Designing an antibody Fv against a glutaredoxin family protein

The target is a glutaredoxin family protein from an Acidobacteriota bacterium: MVMTITIYSRPGCHLCDEMKAVVTRTLERAGGDVRVEEVDISTDRDLEARYGLEIPVLLVSGRKVAKYRISEQELLRVIDQPQ

The starting Fv, with VH and VL each numbered sequentially, is: VH: QVQLVQSGAEVKKPGSSVKVSCKASGGTILFSPIGWVRQAPGQGLEWVGSVIPIHGIINYARKFQGRVTITADKSSNIAYMELTSLRFEDTAVYYCARMPDGVVSEGYVLDDDDMPVWGQGTTVTVSS VL: QSALTQPPSASGSPGQSVTISCTGTYNDIGGFRYASWYQQHAGKVPKLMIFENSKRPSGVPDRFSGSKSGNTASLTVSGLQAEDEADYYCSSSYYFGQYYVFGGGTKLTVL

Predicted complex (target, then binder):
Amino acid sequence: MVMTITIYSRPGCHLCDEMKAVVTRTLERAGGDVRVEEVDISTDRDLEARYGLEIPVLLVSGRKVAKYRISEQELLRVIDQPQ
Amino acid sequence: QVQLVQSGAEVKKPGSSVKVSCKASGGTILFSPIGWVRQAPGQGLEWVGSVIPIHGIINYARKFQGRVTITADKSSNIAYMELTSLRFEDTAVYYCARMPDGVVSEGYVLDDDDMPVWGQGTTVTVSS
Amino acid sequence: QSALTQPPSASGSPGQSVTISCTGTYNDIGGFRYASWYQQHAGKVPKLMIFENSKRPSGVPDRFSGSKSGNTASLTVSGLQAEDEADYYCSSSYYFGQYYVFGGGTKLTVL
């Protein structure tokens, strides 16, 4: 099973930087093969229209998990689940 | 509000294939999981699989692995489910549905793209 | 055979409360998995009543409540009304969003 964490963000977004830091710290604790992808929504018309006022958005394997913030504890629970 | 409209009923012979369409109107299928669920006559609900169109993430129930193909066409706003090697027990109503995402953040409220909606169902009858 | 076990039937009189259980293994419904509940009237499409164990979508009356403890999810319908007579299905979402399992369903009769 391959897990991908996606962050919808844009340059200059300090909440996005905070969320990226949470992801980094959580993955240091969890270990395993996890792919991290940052998507600059300003380069995508559909994402910008949908999420331009709601970033960052965190997705785990394509499912929306959080908007704006998530704790390390919450994220660890999501990514440490079996299967 | 988003509506999911499915293709019409099908009568198929054993061993053949069926492809059911699910078109969204009043919104997009792009950002949320579109699931396929079937219900045989007098039976309960059974998950077949799902797609998240923007990421191209597709999952199938183990029972259907190898016989089902789920796709989505972003430009037409249509999801498809194709089931091959049809058997009599595949007779069922097949639903598409936008299913809610998992959300762990406190205070998260479903928005328009997260709201659940079911298609009307497509009856597939497998008969010789 | 369903991975989630529900009683095949339940009943109550108008105004009473009824609780429907949904039990599986730790891997099927325990841990951090999210339980959902669907209502299906005869001849109609299913309607989501509860998601993420206990949350109600907009438009679902607050007399419908859900909970999960250990490997058991529960749907409670309080202030029972005639229109609550329907089939009820629990489901569990495996994490990463896209793998679901349904219970066998419970036929709720309003006496």

Every structure and every effect on binding here is a computer prediction, with nothing measured.

Variant 1. We begin with VH Y108F, which is predicted to be tolerated, ranking about level with the start. In CDR-H3, Tyr108 rests against the target's Lys67, and phenylalanine keeps the ring while dropping the hydroxyl. That hydroxyl may be dispensable, but the new complex cannot be modelled reliably, so we cannot check. The starting Fv remains our working design.

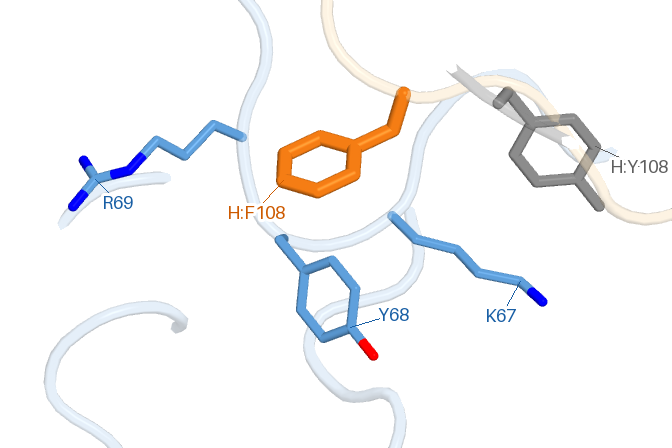
VH Y108F, with the old side chain in gray, the new one in orange, and target Lys67, Tyr68 and Arg69 in blue. The close-ups each come from a single predicted structure, whose polar contacts are dashed; the text follows the consensus of the predictions, so the two can differ.

Variant 2. VH F31L, in CDR-H1, ranks lower. Phe31 lies against Asp46, Leu47, Arg50 and Tyr51 on a target helix. Leucine is still hydrophobic, but it lacks the broad, flat ring that may suit this surface. Its own placement is too uncertain to confirm that, and we keep phenylalanine.

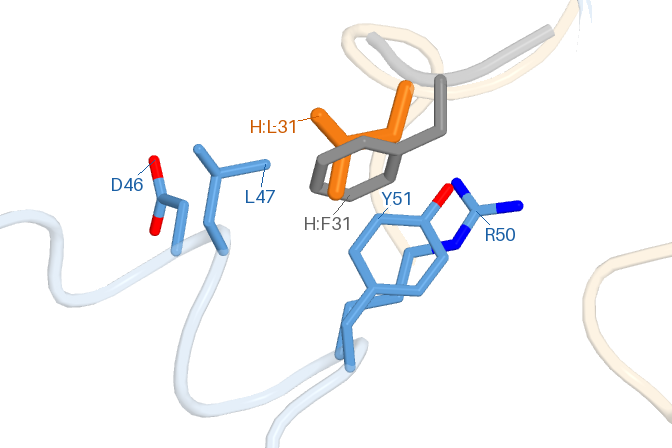
VH F31L beside target Asp46, Leu47, Arg50 and Tyr51.

Variant 3. VL I29V, in CDR-L1, is predicted to boost binding greatly and becomes the working design. Neither side chain makes a lasting contact with the target, and the differences appear elsewhere. VH Val103 now meets target Val78, while VH Val104 and Ser105 gain backbone hydrogen bonds to target Arg77 and Val65, respectively. VH His55 loses its contact with target Gly62, and VH Asp101 lets go of target Lys64. The smaller residue may let the loops settle differently, though no direct contact explains the gain.

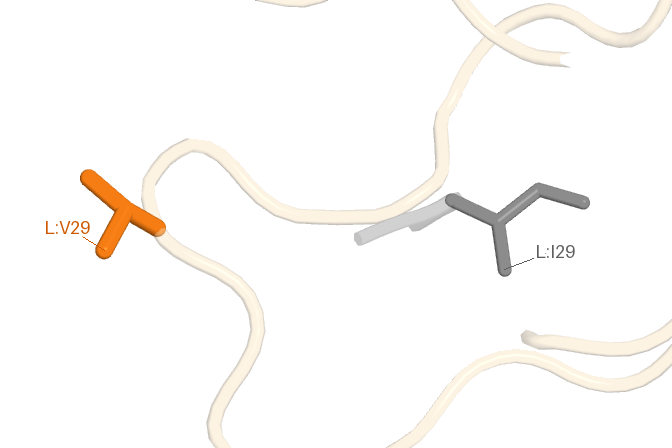
VL I29V, with the old binder laid onto the new pose and no target residue near enough to draw.

Variant 4. Together, VH S105V, VH Y108S and VL Y95N rank far lower. VH Val105 keeps the backbone bond to target Val65 but has no hydroxyl to bond with it as serine did. VH Ser108 gives up the ring's contacts with target Val65, Ala66 and Lys67, and VL Asn95 only grazes target Met1, where tyrosine rested. VH Val104 also loses its bond to target Arg77. We cannot separate these effects, and none of the changes goes forward.

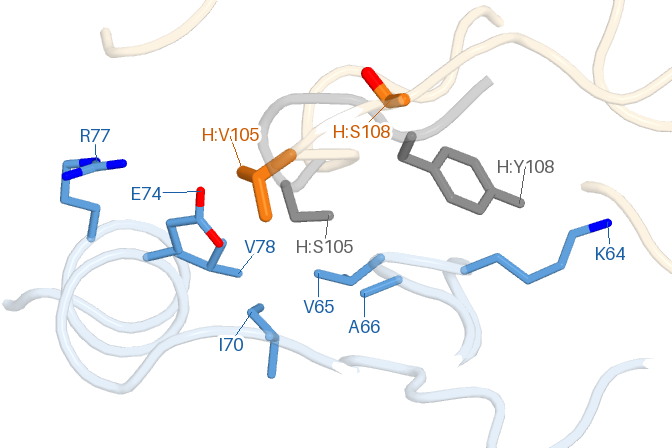
VH S105V and Y108S near target Val65, Ala66, Ile70 and Glu74.

Variant 5. With VH I52N, in CDR-H2, the Fv is predicted to bind more weakly. Ile52 sits against target Gly62 and Arg63. Asparagine stays with Gly62 and hydrogen-bonds to its backbone, but both it and VH Pro33 lose touch with Arg63. The new bond apparently does not repay the lost nonpolar contact, so isoleucine stays.

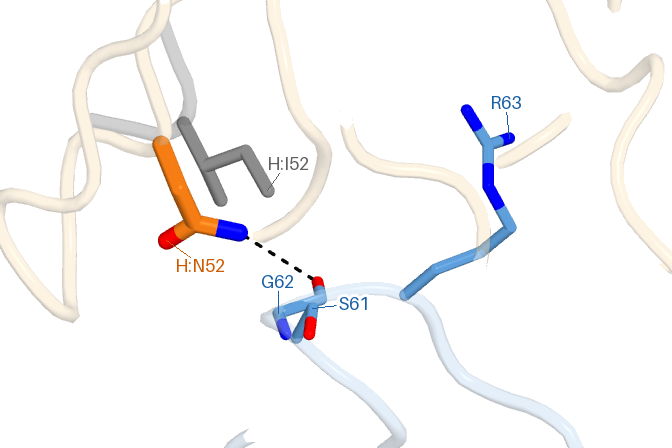
VH I52N beside target Ser61, Gly62 and Arg63.

Variant 6. VH D111P is predicted to destabilize the complex severely. This CDR-H3 aspartate forms salt bridges with target Arg50, Lys64 and Lys67, despite the like charge of target Glu54 nearby. Proline removes the carboxylate and constrains the backbone. Either could matter, and without a dependable structure we cannot say which. We retain Asp111.

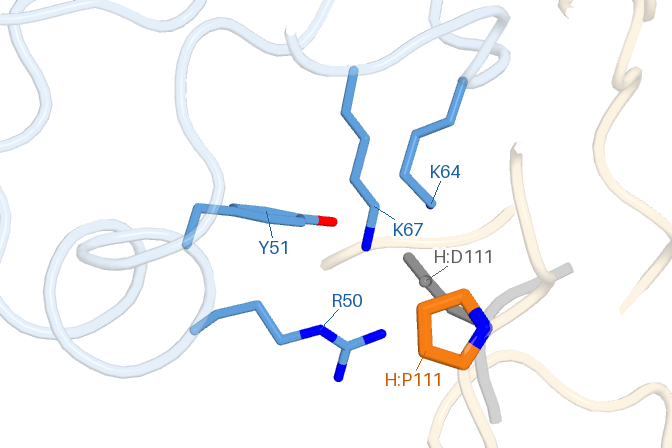
VH D111P among target Arg50, Tyr51, Lys64 and Lys67.

Variant 7. Over in CDR-L3, VL F96A ranks lower than the working design. Both phenylalanine and alanine touch target Val60, so the contacts alone do not explain the drop. A methyl group presumably covers less of that surface than a ring does. The change is set aside.

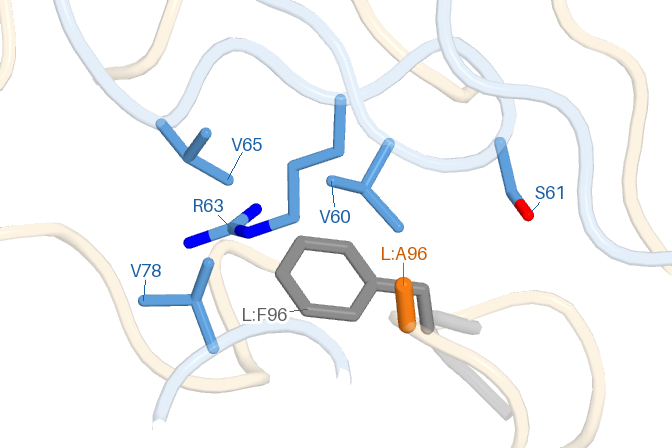
VL F96A near target Val60, Ser61 and Arg63.

Variant 8. At the same position, VL F96Y is predicted to diminish binding. Tyrosine keeps the contact with target Val60 and also reaches the target's Met3, Ile79 and Gln81. Meanwhile, VH Asp101 trades its salt bridge with target Arg63 for a backbone hydrogen bond, which may offset the added contact. Touching more of the target need not improve a design, and phenylalanine remains.

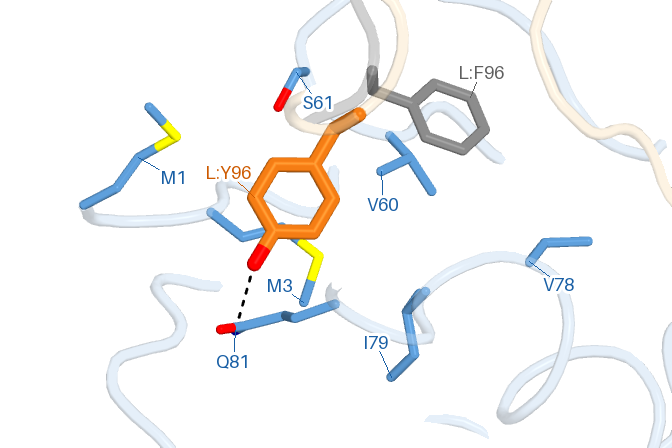
VL F96Y with target Met3, Val60, Ile79 and Gln81.

Variant 9. VH D113S, in CDR-H3, is predicted to be highly damaging. Asp113 forms salt bridges with target Arg50 and Lys64, and serine hydrogen-bonds to those same residues. Notice that the partners stay while the charge disappears. This suggests that the basic patch needs a negative charge here, beyond mere polarity, and we keep the aspartate.

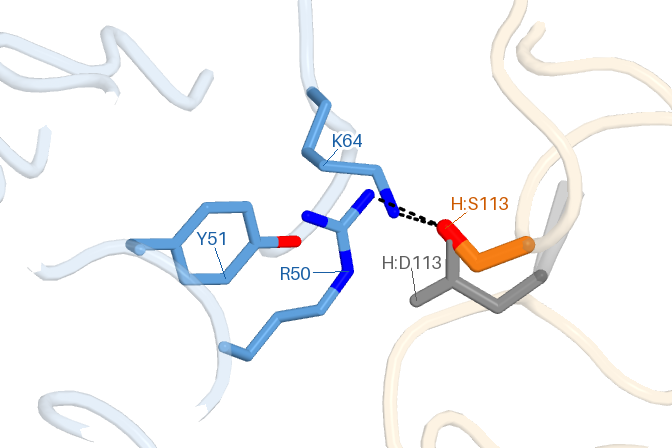
VH D113S beside target Arg50, Tyr51 and Lys64.

Variant 10. The combination of VH P33W, I52D and V103I ranks much lower and is dropped. VH Trp33 keeps proline's contact with target Arg63 and adds a bond to the backbone of target Gly62. VH Ile103 extends from target Val78 to Gln81, and VL Tyr95 picks up target Gln83. However, VH Asp52 leaves Arg63 and scarcely reaches Gly62. Contact is also lost between VH His55 and target Tyr8, as are the bridge from VH Asp113 to target Lys64 and the packing of VL Arg33 against target Asp80. These losses may outweigh the gains, but no single change can be blamed.

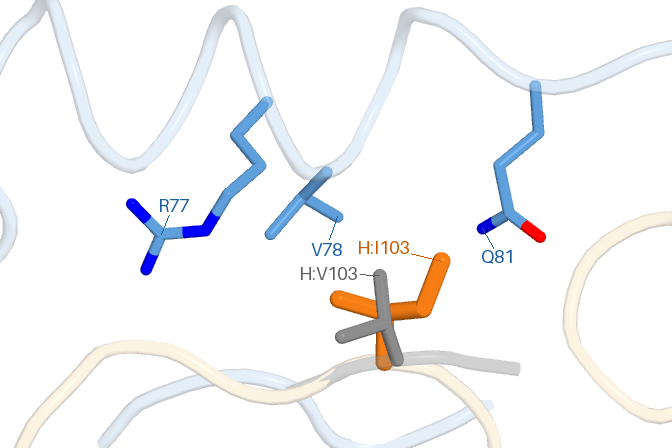
VH V103I near target Arg77, Val78 and Gln81.

Variant 11. An Fv carrying VH S105P, VL R33W and VL F96Q is predicted to bind far more weakly. In the working design, VH Ser105 hydrogen-bonds to target Val65, VL Arg33 forms a salt bridge with target Asp80, and VL Phe96 touches target Val60. Proline lacks both a hydroxyl and a backbone NH, tryptophan has no charge, and glutamine has no ring. Any of these could contribute, but the variant's binding geometry is unresolved, and we leave it behind.

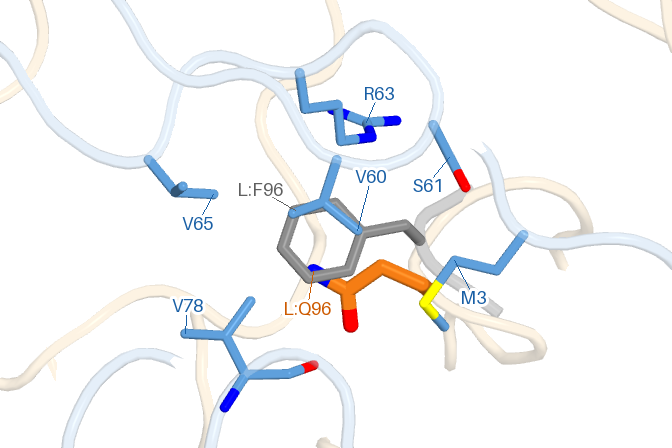
VL F96Q near target Met3, Val60 and Arg63.

Variant 12. Back in CDR-H1, VH F31E ranks far lower. It replaces the ring lying on the target helix with a flexible, charged side chain. No trustworthy arrangement emerges, but a carboxylate would plausibly sit poorly near target Asp46 and Leu47, even with Arg50 close by. Taken with the leucine result, this points to a preference for the aromatic ring, which we keep.

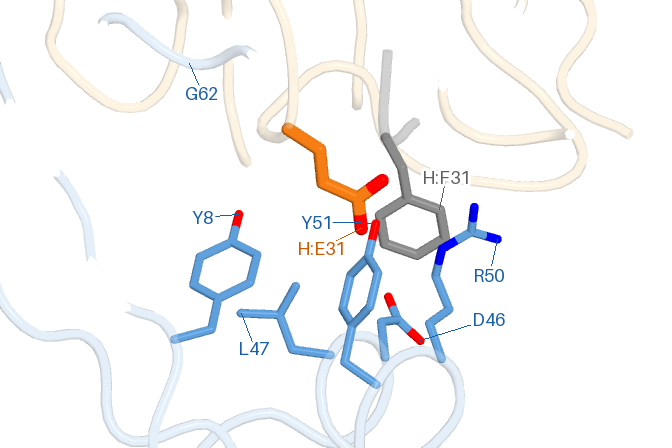
VH F31E with target Asp46, Leu47, Arg50 and Tyr51.

Variant 13. VH P33R, VL Y95N and VL F96N together are predicted to stabilize the complex, giving us a new working design. VL Asn96 preserves the contact with target Val60 and adds hydrogen bonds to target Arg63 and Asp80. VL Asn95 leaves target Met1 and bonds to Asp80 through its own backbone. VH Arg33 only brushes target Ser61 and Arg63, whereas proline rested on Arg63. Further backbone bonds link VH Phe31 to target Lys64, VH Val103 to target Arg63, and VL Arg33 to target Arg77. This polar network probably helps, but the credit belongs to the whole set, and Y95N also appeared in the much lower-ranking variant 4.

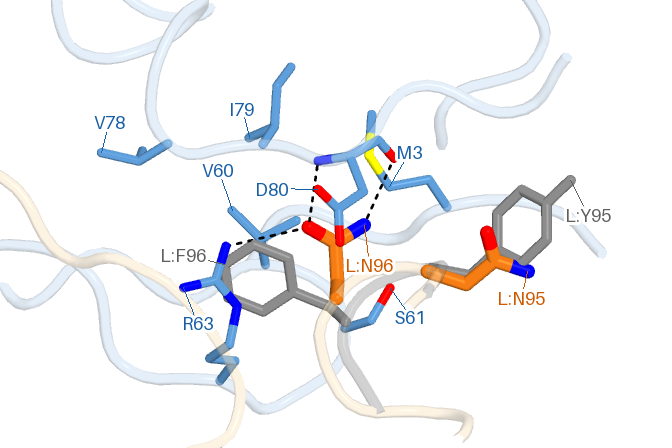
VL F96N and Y95N beside target Val60, Arg63 and Asp80.

Variant 14. VL N96K is predicted to diminish binding sharply. Lysine touches target Met3 in place of asparagine's contacts with target Val60, Arg63 and Asp80. Although VL Asn95 gains contact with target Met1, it loses its bond to Asp80, and VL Arg33 loses its bonds to the target backbone at Arg77 and Ile79. A short amide that both donates and accepts hydrogen bonds seems to fit better than a long cation, so Asn96 stays.

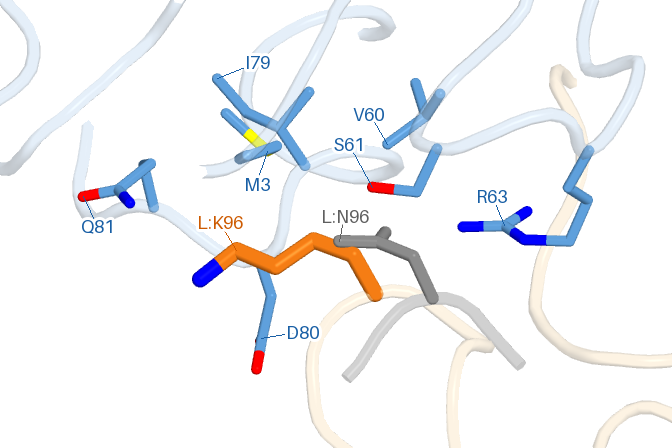
VL N96K among target Met3, Val60, Arg63 and Asp80.

Variant 15. VH I54V, in CDR-H2, ranks higher and joins the working design. Ile54 leans on target Leu47, while the shorter valine only skims Leu47 and target Tyr8. Elsewhere, VL Tyr34 gains a hydrogen bond to the backbone of target Arg77. The local contacts do not account for the improvement, though less bulk might allow the Fv to seat itself better.

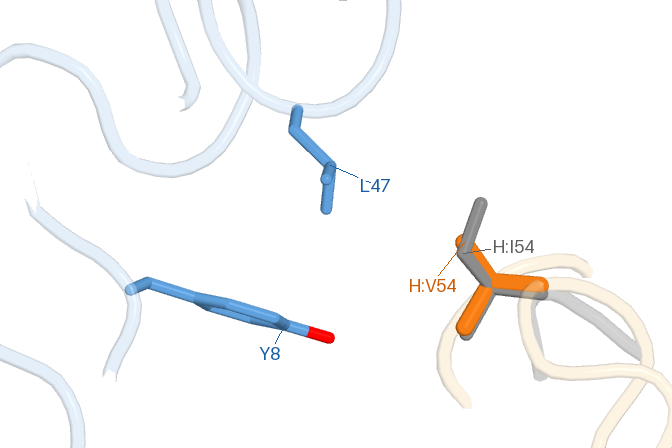
VH I54V beside target Tyr8 and Leu47.

Variant 16. VL Y94F, in CDR-L3, leaves the ranking essentially unchanged. Either ring makes only glancing contact with target Asp80, so the hydroxyl seems to contribute little. The bond from VL Tyr34 to target Arg77 disappears without an evident penalty. With no predicted advantage, the working design keeps Tyr94.

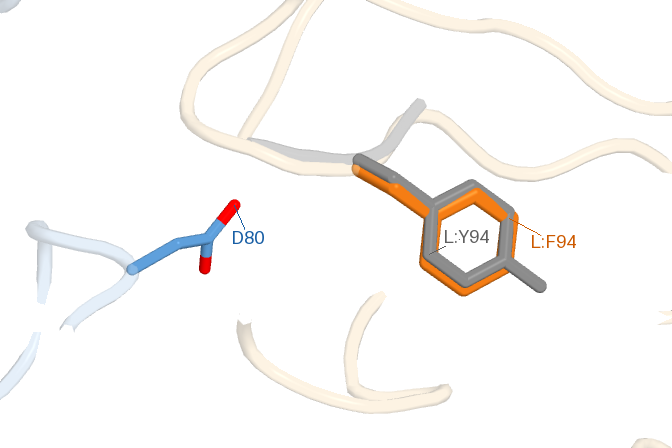
VL Y94F near target Asp80.

Variant 17. VH I57N is predicted to destabilize the complex markedly. In CDR-H2, Ile57 makes only faint contact with target Ser61 and Gly62. Asparagine adds a hydrogen bond to the Ser61 backbone, and VH Asp113 gains one to target Tyr51, so the contacts leave this result unexplained. Perhaps isoleucine supports the loop's shape, or stripping water from the amide is costly. We keep Ile57.

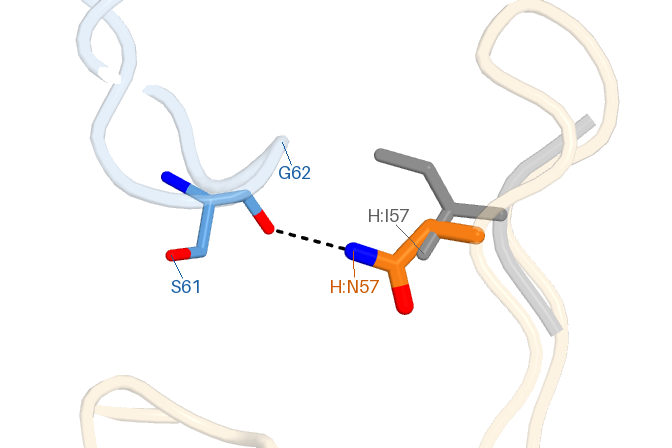
VH I57N next to target Ser61 and Gly62.

Variant 18. In CDR-L1, VL Y34R ranks much lower and is not adopted. Tyr34 hydrogen-bonds to the backbone of target Arg77, whereas arginine finds no stable partner on the target. VL Arg33 loses its bonds to target Arg77 and Ile79, and VH Asp101 its backbone bond to target Arg63, although VH Asp113 gains a bond to target Tyr51. Since variant 16 lost the Tyr34 bond harmlessly, this wider disturbance is the likelier cause.

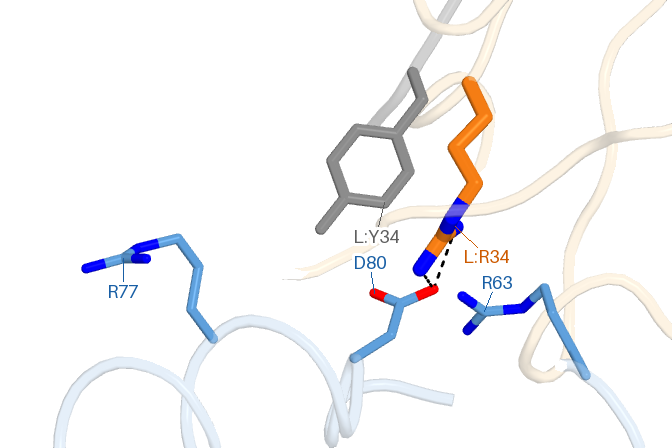
VL Y34R with target Arg63, Arg77 and Asp80.

The best design overall is variant 15, which carries VH P33R and I54V with VL I29V, Y95N and F96N. It is predicted to bind much more tightly than the starting Fv, and its interface is modelled with confidence.

Its sequence is: VH: QVQLVQSGAEVKKPGSSVKVSCKASGGTILFSRIGWVRQAPGQGLEWVGSVIPVHGIINYARKFQGRVTITADKSSNIAYMELTSLRFEDTAVYYCARMPDGVVSEGYVLDDDDMPVWGQGTTVTVSS VL: QSALTQPPSASGSPGQSVTISCTGTYNDVGGFRYASWYQQHAGKVPKLMIFENSKRPSGVPDRFSGSKSGNTASLTVSGLQAEDEADYYCSSSYNNGQYYVFGGGTKLTVL

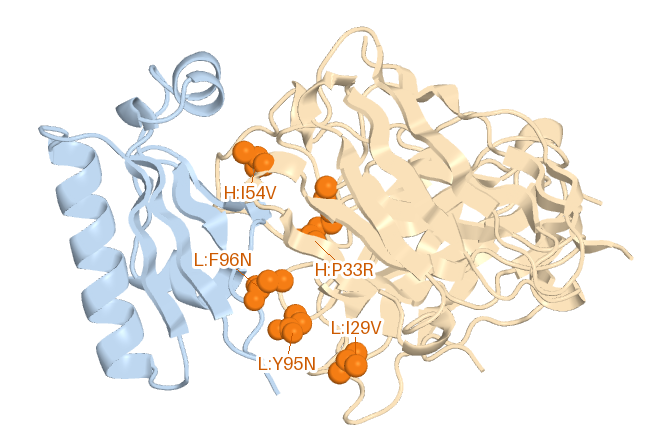
The whole final complex, with the target in pale blue, the binder in pale orange, and side chains that differ from the start as orange spheres.

So what does this target want from a binder? The predictions favor an aromatic ring at VH 31, against the target helix bearing Asp46, Leu47, Arg50 and Tyr51. They favor negative charge at VH 111 and 113, facing the target's basic patch of Arg50, Lys64 and Lys67. VH Ser105 bonds to the target strand at Val65, and VH Tyr108 lies along it, though the case for a small hydroxyl side chain and a ring there rests on combined changes.

In VL, the predictions favor a compact amide at 96, between target Arg63 and Asp80, in the company of VL Asn95 and VH Arg33. Nearby, VL Arg33 pairs with target Asp80, and tyrosine is preferred to arginine at VL 34. Small adjustments with little or no direct contact also count: valine is favored over isoleucine at VL 29 and VH 54.

The changes to avoid, by these predictions, are neutralizing those CDR-H3 aspartates, removing the VH 31 ring, putting lysine, alanine or tyrosine at VL 96, and swapping the isoleucines at VH 52 and 57 for asparagine, even when that offers a new hydrogen bond.